# Designing a minibinder against 6-carboxy-5,6,7,8-tetrahydropterin synthase

A lysine on a loop of the target offers a positive charge right beside a proline and other nonpolar residues. This site belongs to 6-carboxy-5,6,7,8-tetrahydropterin synthase from a Phycisphaeraceae bacterium, and the binder facing it is an 86-residue miniprotein. Nothing here is measured: every structure and every outcome is computed.

Target sequence: MTASNPTTALIRQQFDFAAAHRLHVPELSAEENLAIFGHCNNPAGHGHNYRFEPCVAVSLNTGKPDFTLGKLEQLAHEVILSRFDHKHLNHDTEEFGPSGVIPSVENIAKVFFDLMAPAVRDASSGKAELHAMTVWETDRTSCTYPADNPTTNSQ

Starting binder: GIPRFRLMRLNMGELRVELPGASELAQAIVDFVRANQDELAGKEFTEEEIKDVWSKSKELKKFNYSEEDAQTVFNIFIVYGILKEV

A model of the two together, with the target as the first chain:
């Protein structure tokens, strides 16, 4: 008996964007904010060249695939880049504004995941799922949401 | 009629395929296509025709792969845009 065929493929693509942000918690004192966030607490804000990488699991056992790298690129532009590229995250977006979360790299990864996951599912009629979202704040600093879990293949 | 697919020229760097049990074969077929893309790219194939090209390759015969393995790689090529339905 041959080994069973895989039921999913993992596809990934990286995208770049530029944005400004400030890390600040209004409920904390100025001293507490400075201690926690350092230079990222600068009231004028500061910018990063961010990178993000959605990882999508695509079902292979349901006939001809209907989610591709081209579709992933389309969704990344429509869902993420259109909203966040060349923006001040704190001032120009709902997700990181007064009613949202502070735009740390960890929260950015979670927000991007939460925005793209339903888009991937809807575009594929449930045959593809967003597996993970990685965001780089610098070349050396990143966060993956959900946390570094092993790849899981459905059968 | 029968669907036809255009084989796209590989202009990318490394194509990574993360599949249990089939990733070595999928990479080998990508490498075969890359090495032969001056002959193959831009041509149109049915699914059966492209699988036949793979099955006749001396480089790929060593894998002794099944019809189901070939189907999996074909589907991967669709996902990655290496084959595009015409």

In the starting model, the binder's third helix lies against target Ile11, Val58, Leu60, Pro65 and Leu69. A binder loop covers target Pro6 and Ala9 and reaches target Arg12, while the binder's third strand meets that lysine, Lys64. Each variant makes one substitution in the running best, which is initially the starting binder.

## Strand 3 and the edges of the interface

We begin with p.Glu85Val, in strand 3, where the binder's glutamate forms a salt bridge with target Lys64. For this variant, binding to the target probably deteriorates. No reliable bound arrangement emerges, so there are no new contacts to inspect. Valine is short and uncharged, and the loss of the ion pair is a likely cause.

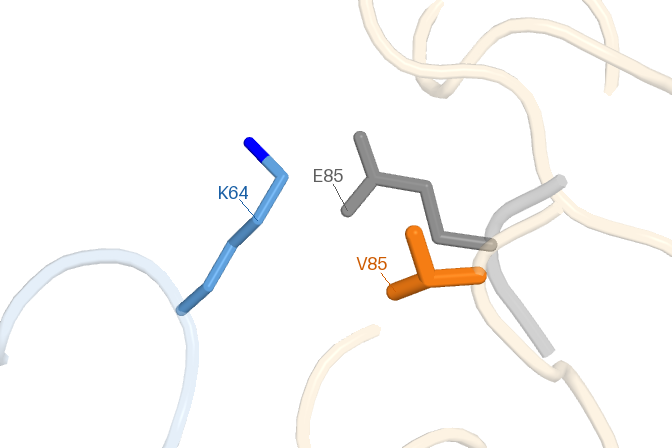
Close-up of p.Glu85Val near target Lys64, with the old side chain in gray, the new one in orange and the target in blue. Throughout, dashed lines are the polar contacts of just the one model drawn; the discussion ignores those that don't recur across predictions.

The substitution p.Asp69Glu lengthens an acidic side chain in helix 3 that only grazes target Asn5. Taken alone, this variant may well bind the target more tightly than the running best, and it is carried forward. The glutamate makes no lasting contact with the target, so the interface does not explain the gain. Glutamate generally suits a helix better than aspartate does, which could help the binder hold its shape.

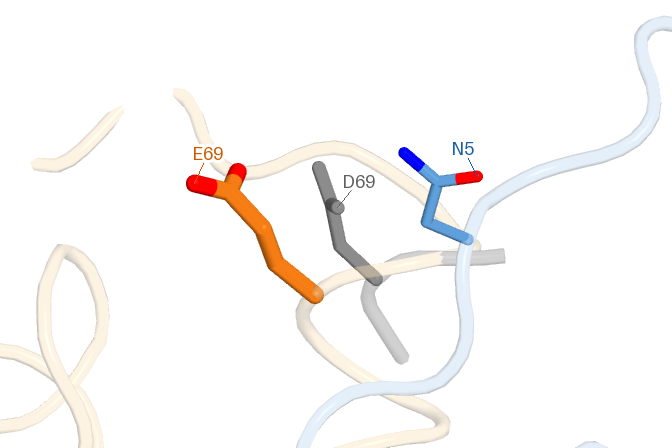
Binder substitution p.Asp69Glu beside target Asn5.

With p.Glu85Gln, the partner of target Lys64 keeps its approximate shape but loses its charge. The binder is now predicted to bind much less readily, and its position on the target becomes uncertain. Glutamine can still form hydrogen bonds, so the result suggests that the charge itself matters.

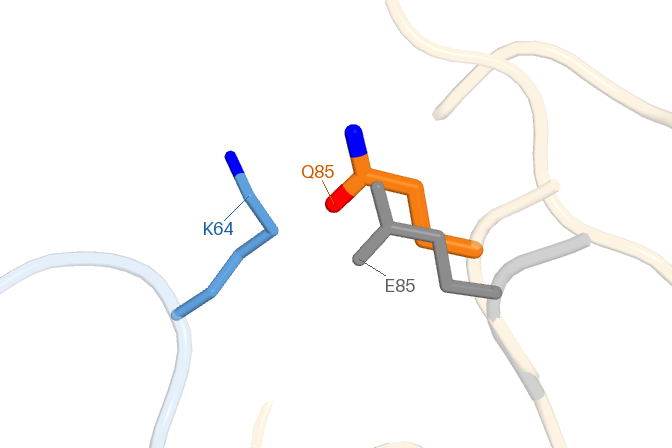
Binder substitution p.Glu85Gln and target Lys64.

The binder's other salt bridge joins loop residue Glu18 to target Arg12. Making p.Glu18Pro is predicted to disfavor binding. The proline only brushes target Thr8, Ala9 and Leu10. It cannot pair with arginine and it restricts the loop backbone, and either effect could contribute.

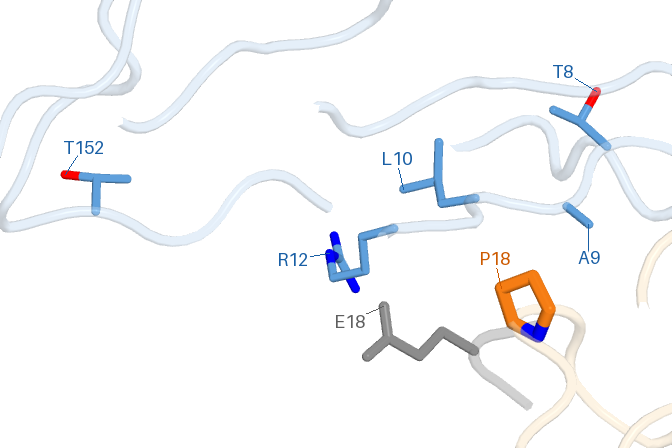
Binder substitution p.Glu18Pro with target Thr8, Ala9, Leu10 and Arg12.

Back in strand 3, p.Lys84Glu reverses the charge of a residue with no stable target contact. Binding probably weakens. The glutamate finds no partner either, and elsewhere binder Tyr80 loses its hydrogen bond to the backbone of target Leu10. Any effect seems indirect, and an extra acid next to Glu85 is no substitute for a well-placed one.

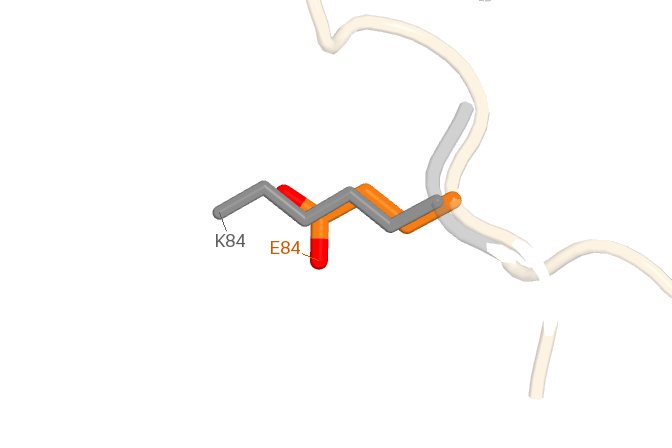
Binder substitution p.Lys84Glu, with no target residue near enough to draw.

One position along, p.Glu85Lys reverses the charge that pairs with target Lys64. This variant may well bind far less tightly than the running best, and the model cannot place it with confidence. Repulsion between the lysines is plausible, but neutral glutamine also fares very poorly. What all three replacements share is the missing negative charge, and Glu85 stays.

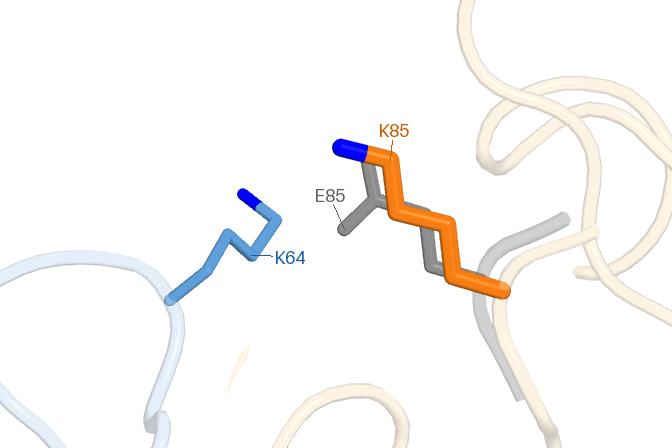
Binder substitution p.Glu85Lys opposite target Lys64.

## The binder loop facing the target's arginine

The substitution p.Gly13Ser adds a small polar side chain at a loop position that has no persistent contact with the target. The binder is now expected to bind more readily, and this variant becomes the running best, carrying Ser13 and Glu69.

The serine itself stays clear of the target. Elsewhere, binder Pro20 settles against target Ala9 and binder Ile78 against target Lys64, while the hydrogen bond from binder Tyr80 to target Leu10 disappears. Serine allows fewer backbone conformations than glycine, so it may steady the loop. That hydrogen bond is also lost with p.Lys84Glu, so its loss alone does not tell us the outcome.

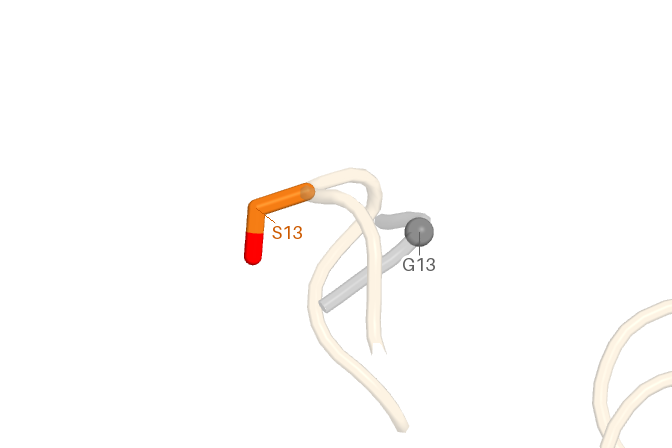
Binder substitution p.Gly13Ser, with the old binder laid onto the new pose and no target residue close enough to draw.

In this background, binder Glu18 both pairs with target Arg12 and hydrogen-bonds to target Asn153. Introducing p.Glu18Ser strongly disfavors binding in the prediction. Serine makes only glancing contact with target Leu10 and Arg12, and binder Pro20 comes away from target Ala9. A short, neutral side chain appears unable to hold the loop against the arginine.

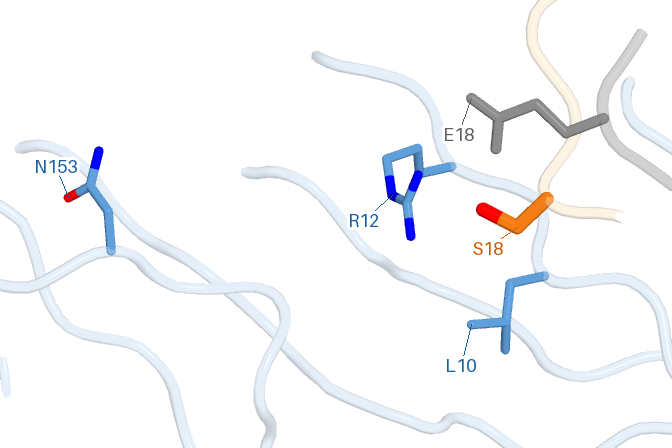
Binder substitution p.Glu18Ser among target Leu10, Arg12 and Asn153.

In the same loop, p.Glu14Arg swaps an acid for a base at a position with no regular target partner. Binding probably deteriorates sharply. The arginine gains no partner, but the binder shifts: its Val79 picks up target Val58, while its Pro20 leaves target Ala9 and its Ile78 leaves target Lys64. Added positive charge might be unwelcome in a loop that approaches target Arg12, although no direct contact demonstrates this.

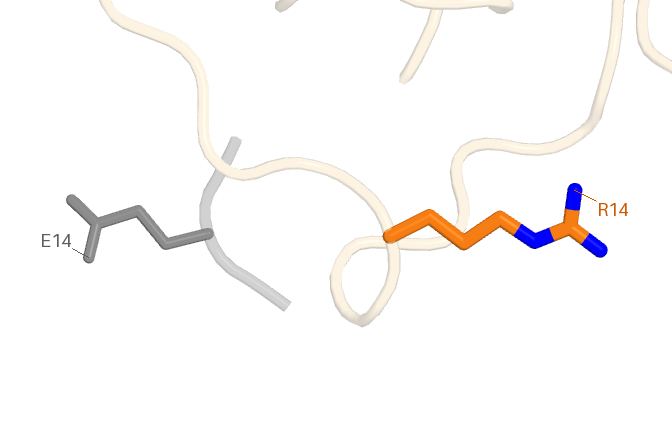
Binder substitution p.Glu14Arg, with the old binder overlaid on the new pose and no target residue within drawing range.

## Helix 3 and the flanking loops

Binder Val79 rests against target Ile11 and Pro65, and its backbone hydrogen-bonds to the backbone of target Leu69. The substitution p.Val79Thr exchanges one of its methyl groups for a hydroxyl. Taken alone, this variant may well bind far less tightly than the running best, and no dependable pose is found. Since the two side chains are nearly the same shape, the likely cost is placing a polar group in a nonpolar patch.

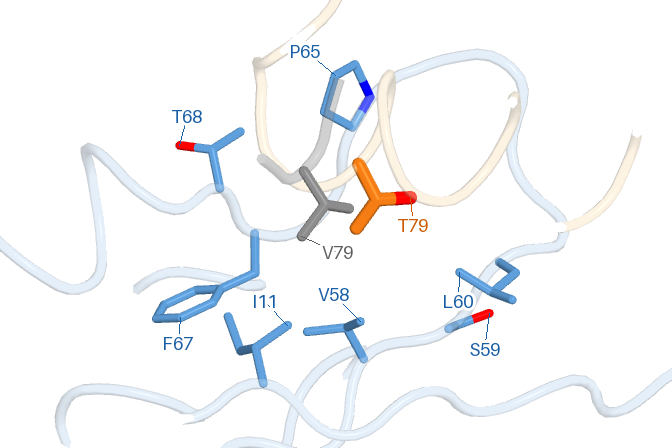
Binder substitution p.Val79Thr amid target residues including Ile11, Val58, Leu60 and Pro65.

Its neighbor in the binder, Ile78, leans on target Lys64 and Pro65. With p.Ile78Leu, which moves the side chain's branch point, the binder is predicted to bind less readily.

Leucine keeps the same partners. Binder Thr72 gains contact with target Asn5, binder Val79 gains target Val58, and binder Tyr80 recovers its hydrogen bond to target Leu10 but loses touch with target Leu69. These changes do not obviously explain the decline; isoleucine may simply fit the surface better.

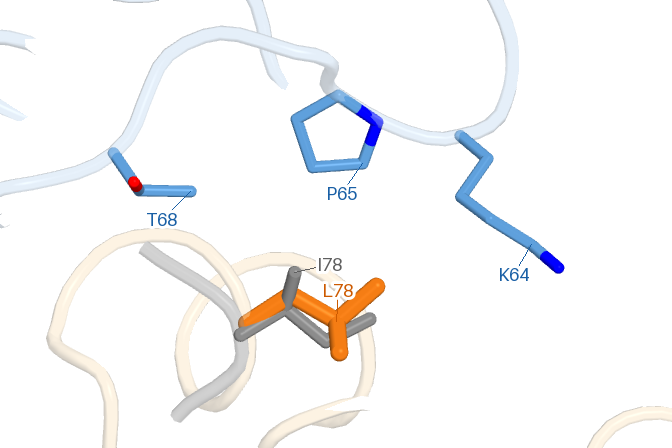
Binder substitution p.Ile78Leu beside target Lys64, Pro65 and Thr68.

At the same contact with target Lys64 and Pro65, p.Ile78Thr keeps isoleucine's branching but makes the side chain smaller and polar. This is predicted to disfavor binding heavily, and the bound pose becomes uncertain. Read together, the leucine and threonine variants suggest that nonpolar bulk matters most here, with exact shape a further preference.

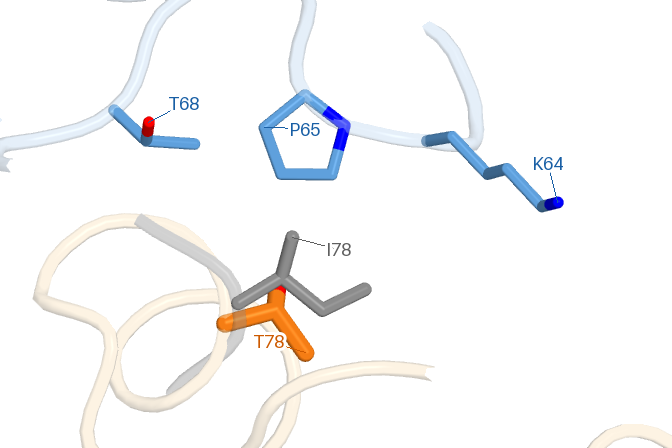
Binder substitution p.Ile78Thr beside target Lys64, Pro65 and Thr68.

Over in the loop, p.Glu18Gln turns the acid that engages target Arg12 and Asn153 into an amide. Binding probably suffers greatly. Glutamine merely skims target Ala9, Arg12 and Thr152, and binder Pro20 again loses target Ala9. Length and polarity appear insufficient: proline, serine and glutamine all lack the negative charge, and all do worse than glutamate.

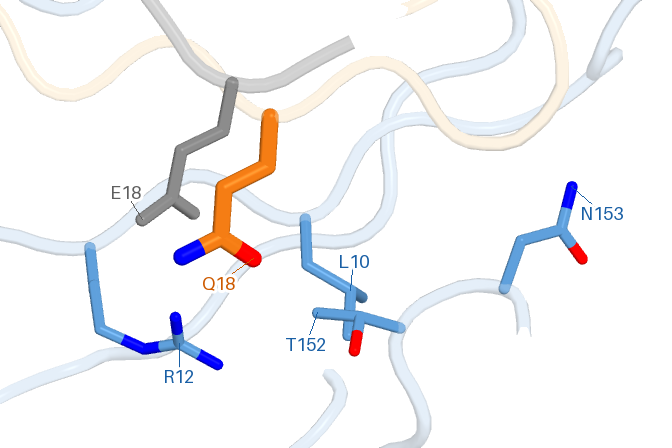
Binder substitution p.Glu18Gln with target Leu10, Arg12, Thr152 and Asn153.

In helix 3, p.Thr72Tyr puts a large aromatic ring in place of a threonine that currently touches target Leu60. This variant may well bind much less tightly than the running best. Tyrosine still touches that leucine, but binder Pro20 loses target Ala9 and binder Ile78 loses target Lys64. The ring may be too bulky to let the rest of the interface sit closely.

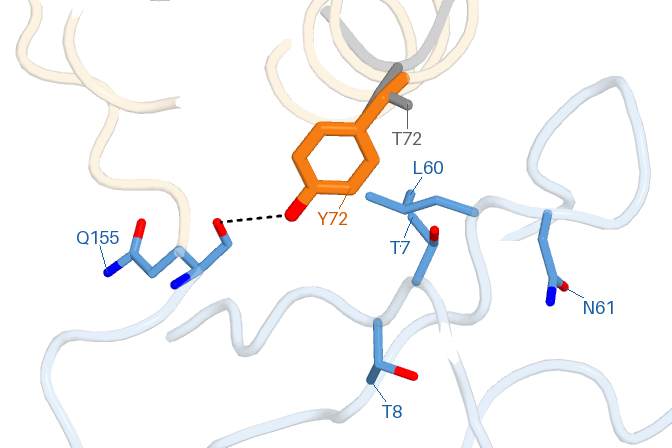
Binder substitution p.Thr72Tyr near target Thr7, Thr8, Leu60 and Asn61.

The substitution p.Glu69Asp restores the original helix residue, now alongside Ser13, replacing a glutamate with no firm target contact. The binder is expected to bind less readily, so Glu69 stays. Aspartate makes no lasting contact either. The preference for glutamate over aspartate thus holds in two backgrounds, consistent with an effect within the helix.

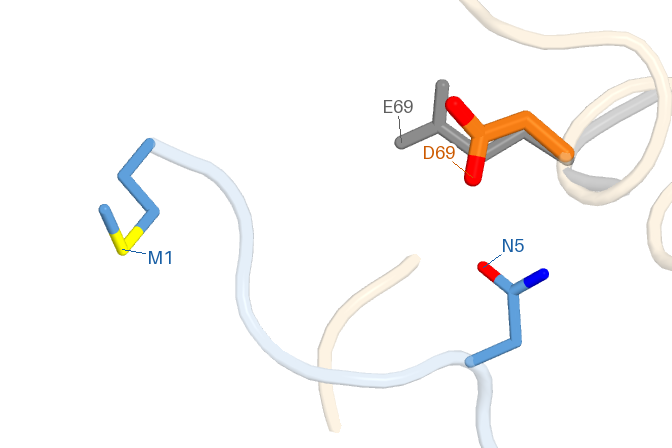
Binder substitution p.Glu69Asp near target Met1 and Asn5.

Binder Asn64, in a loop preceding helix 3, has no sustained contact with the target. Replacing it through p.Asn64Val is predicted to favor binding strongly, and this variant becomes the running best.

Valine makes no stable target contact either, but the pose shifts. Binder Glu18 gains a backbone-to-backbone hydrogen bond with target Leu10, and binder Leu19 meets target Ala9. Binder Phe5 and Ile78 leave target Lys64, binder Pro20 leaves target Ala9, and binder Arg16 approaches the like-charged target Arg12. Valine may reshape its own loop and thereby reseat the binder, though these mixed changes do not settle why the gain is so large.

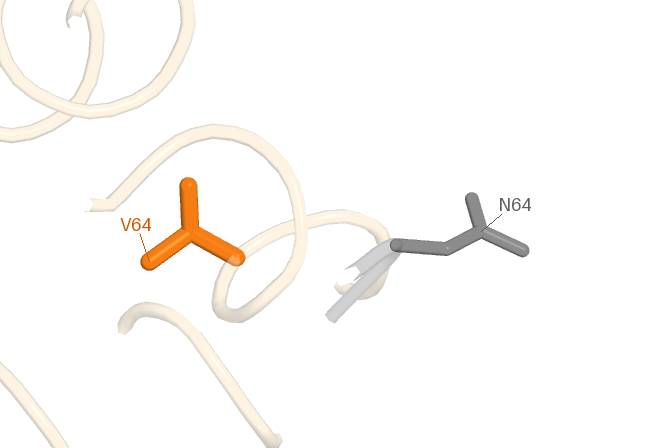
Binder substitution p.Asn64Val, with the old binder superimposed on the new pose and no target residue near enough to show.

In the new pose, binder Glu69 lightly touches target Asn5, and p.Glu69Ser shortens it and removes its charge. Binding probably persists about unchanged, and the running best keeps its glutamate. Serine also grazes target Asn5, and binder Tyr65 gains contact with target Thr2. At least in this background, the position seems not to need a charge. Serine is no strong helix former either, so helix preference is at most a partial explanation for aspartate's showing.

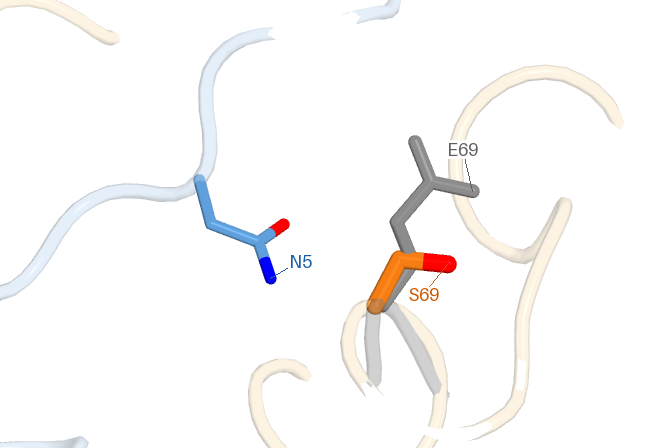
Binder substitution p.Glu69Ser beside target Asn5.

## What this target wants from a binder

The best design overall carries p.Gly13Ser, p.Asn64Val and p.Asp69Glu. It is predicted to bind far better than the starting binder, and its interface is modelled with confidence.

Final binder: GIPRFRLMRLNMSELRVELPGASELAQAIVDFVRANQDELAGKEFTEEEIKDVWSKSKELKKFVYSEEEAQTVFNIFIVYGILKEV

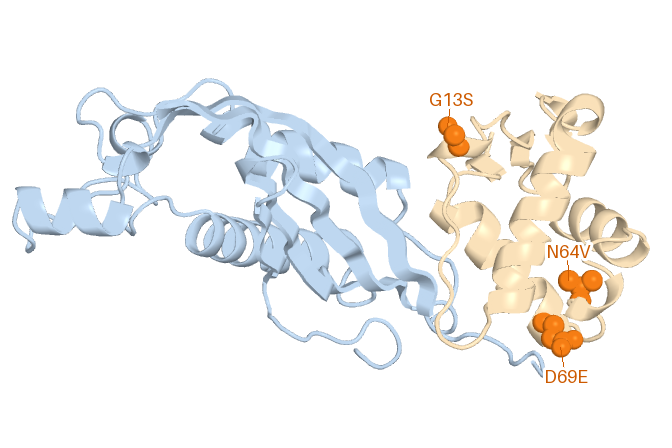
The whole final complex, with the target in pale blue, the binder in pale orange and the side chains that differ from the start as orange spheres.

The predictions favor glutamates at binder positions 18 and 85, paired with target Arg12 and Lys64. They also favor nonpolar, beta-branched residues in helix 3: Ile78 against target Pro65, and Val79 against target Val58 and Pro65 with its backbone bonded to target Leu69. At binder position 72, compact threonine is preferred to tyrosine; in the final model it hydrogen-bonds to target Asn5 and touches target Pro6.

Other contacts in that model are not tested by substitution. Binder Leu19, Ala22 and Leu25 gather around target Pro6, and binder Asn75 and Ile76 engage target Leu60. Binder Tyr80 rests on target Ala9 and Ile11 and bonds to the backbone of target Leu10, while binder Arg16 pairs with target Glu53.

All the retained substitutions lie at positions with little or no direct contact, so the predictions favor preserving the main contacts while adjusting the framework around them, with serine at binder position 13, valine at 64, and glutamate or serine at 69. Within the binder, they argue against removing the negative charge at 18 or 85, putting polar threonine at 78 or 79, placing a bulky ring at 72, or reversing the charge at 14 or 84.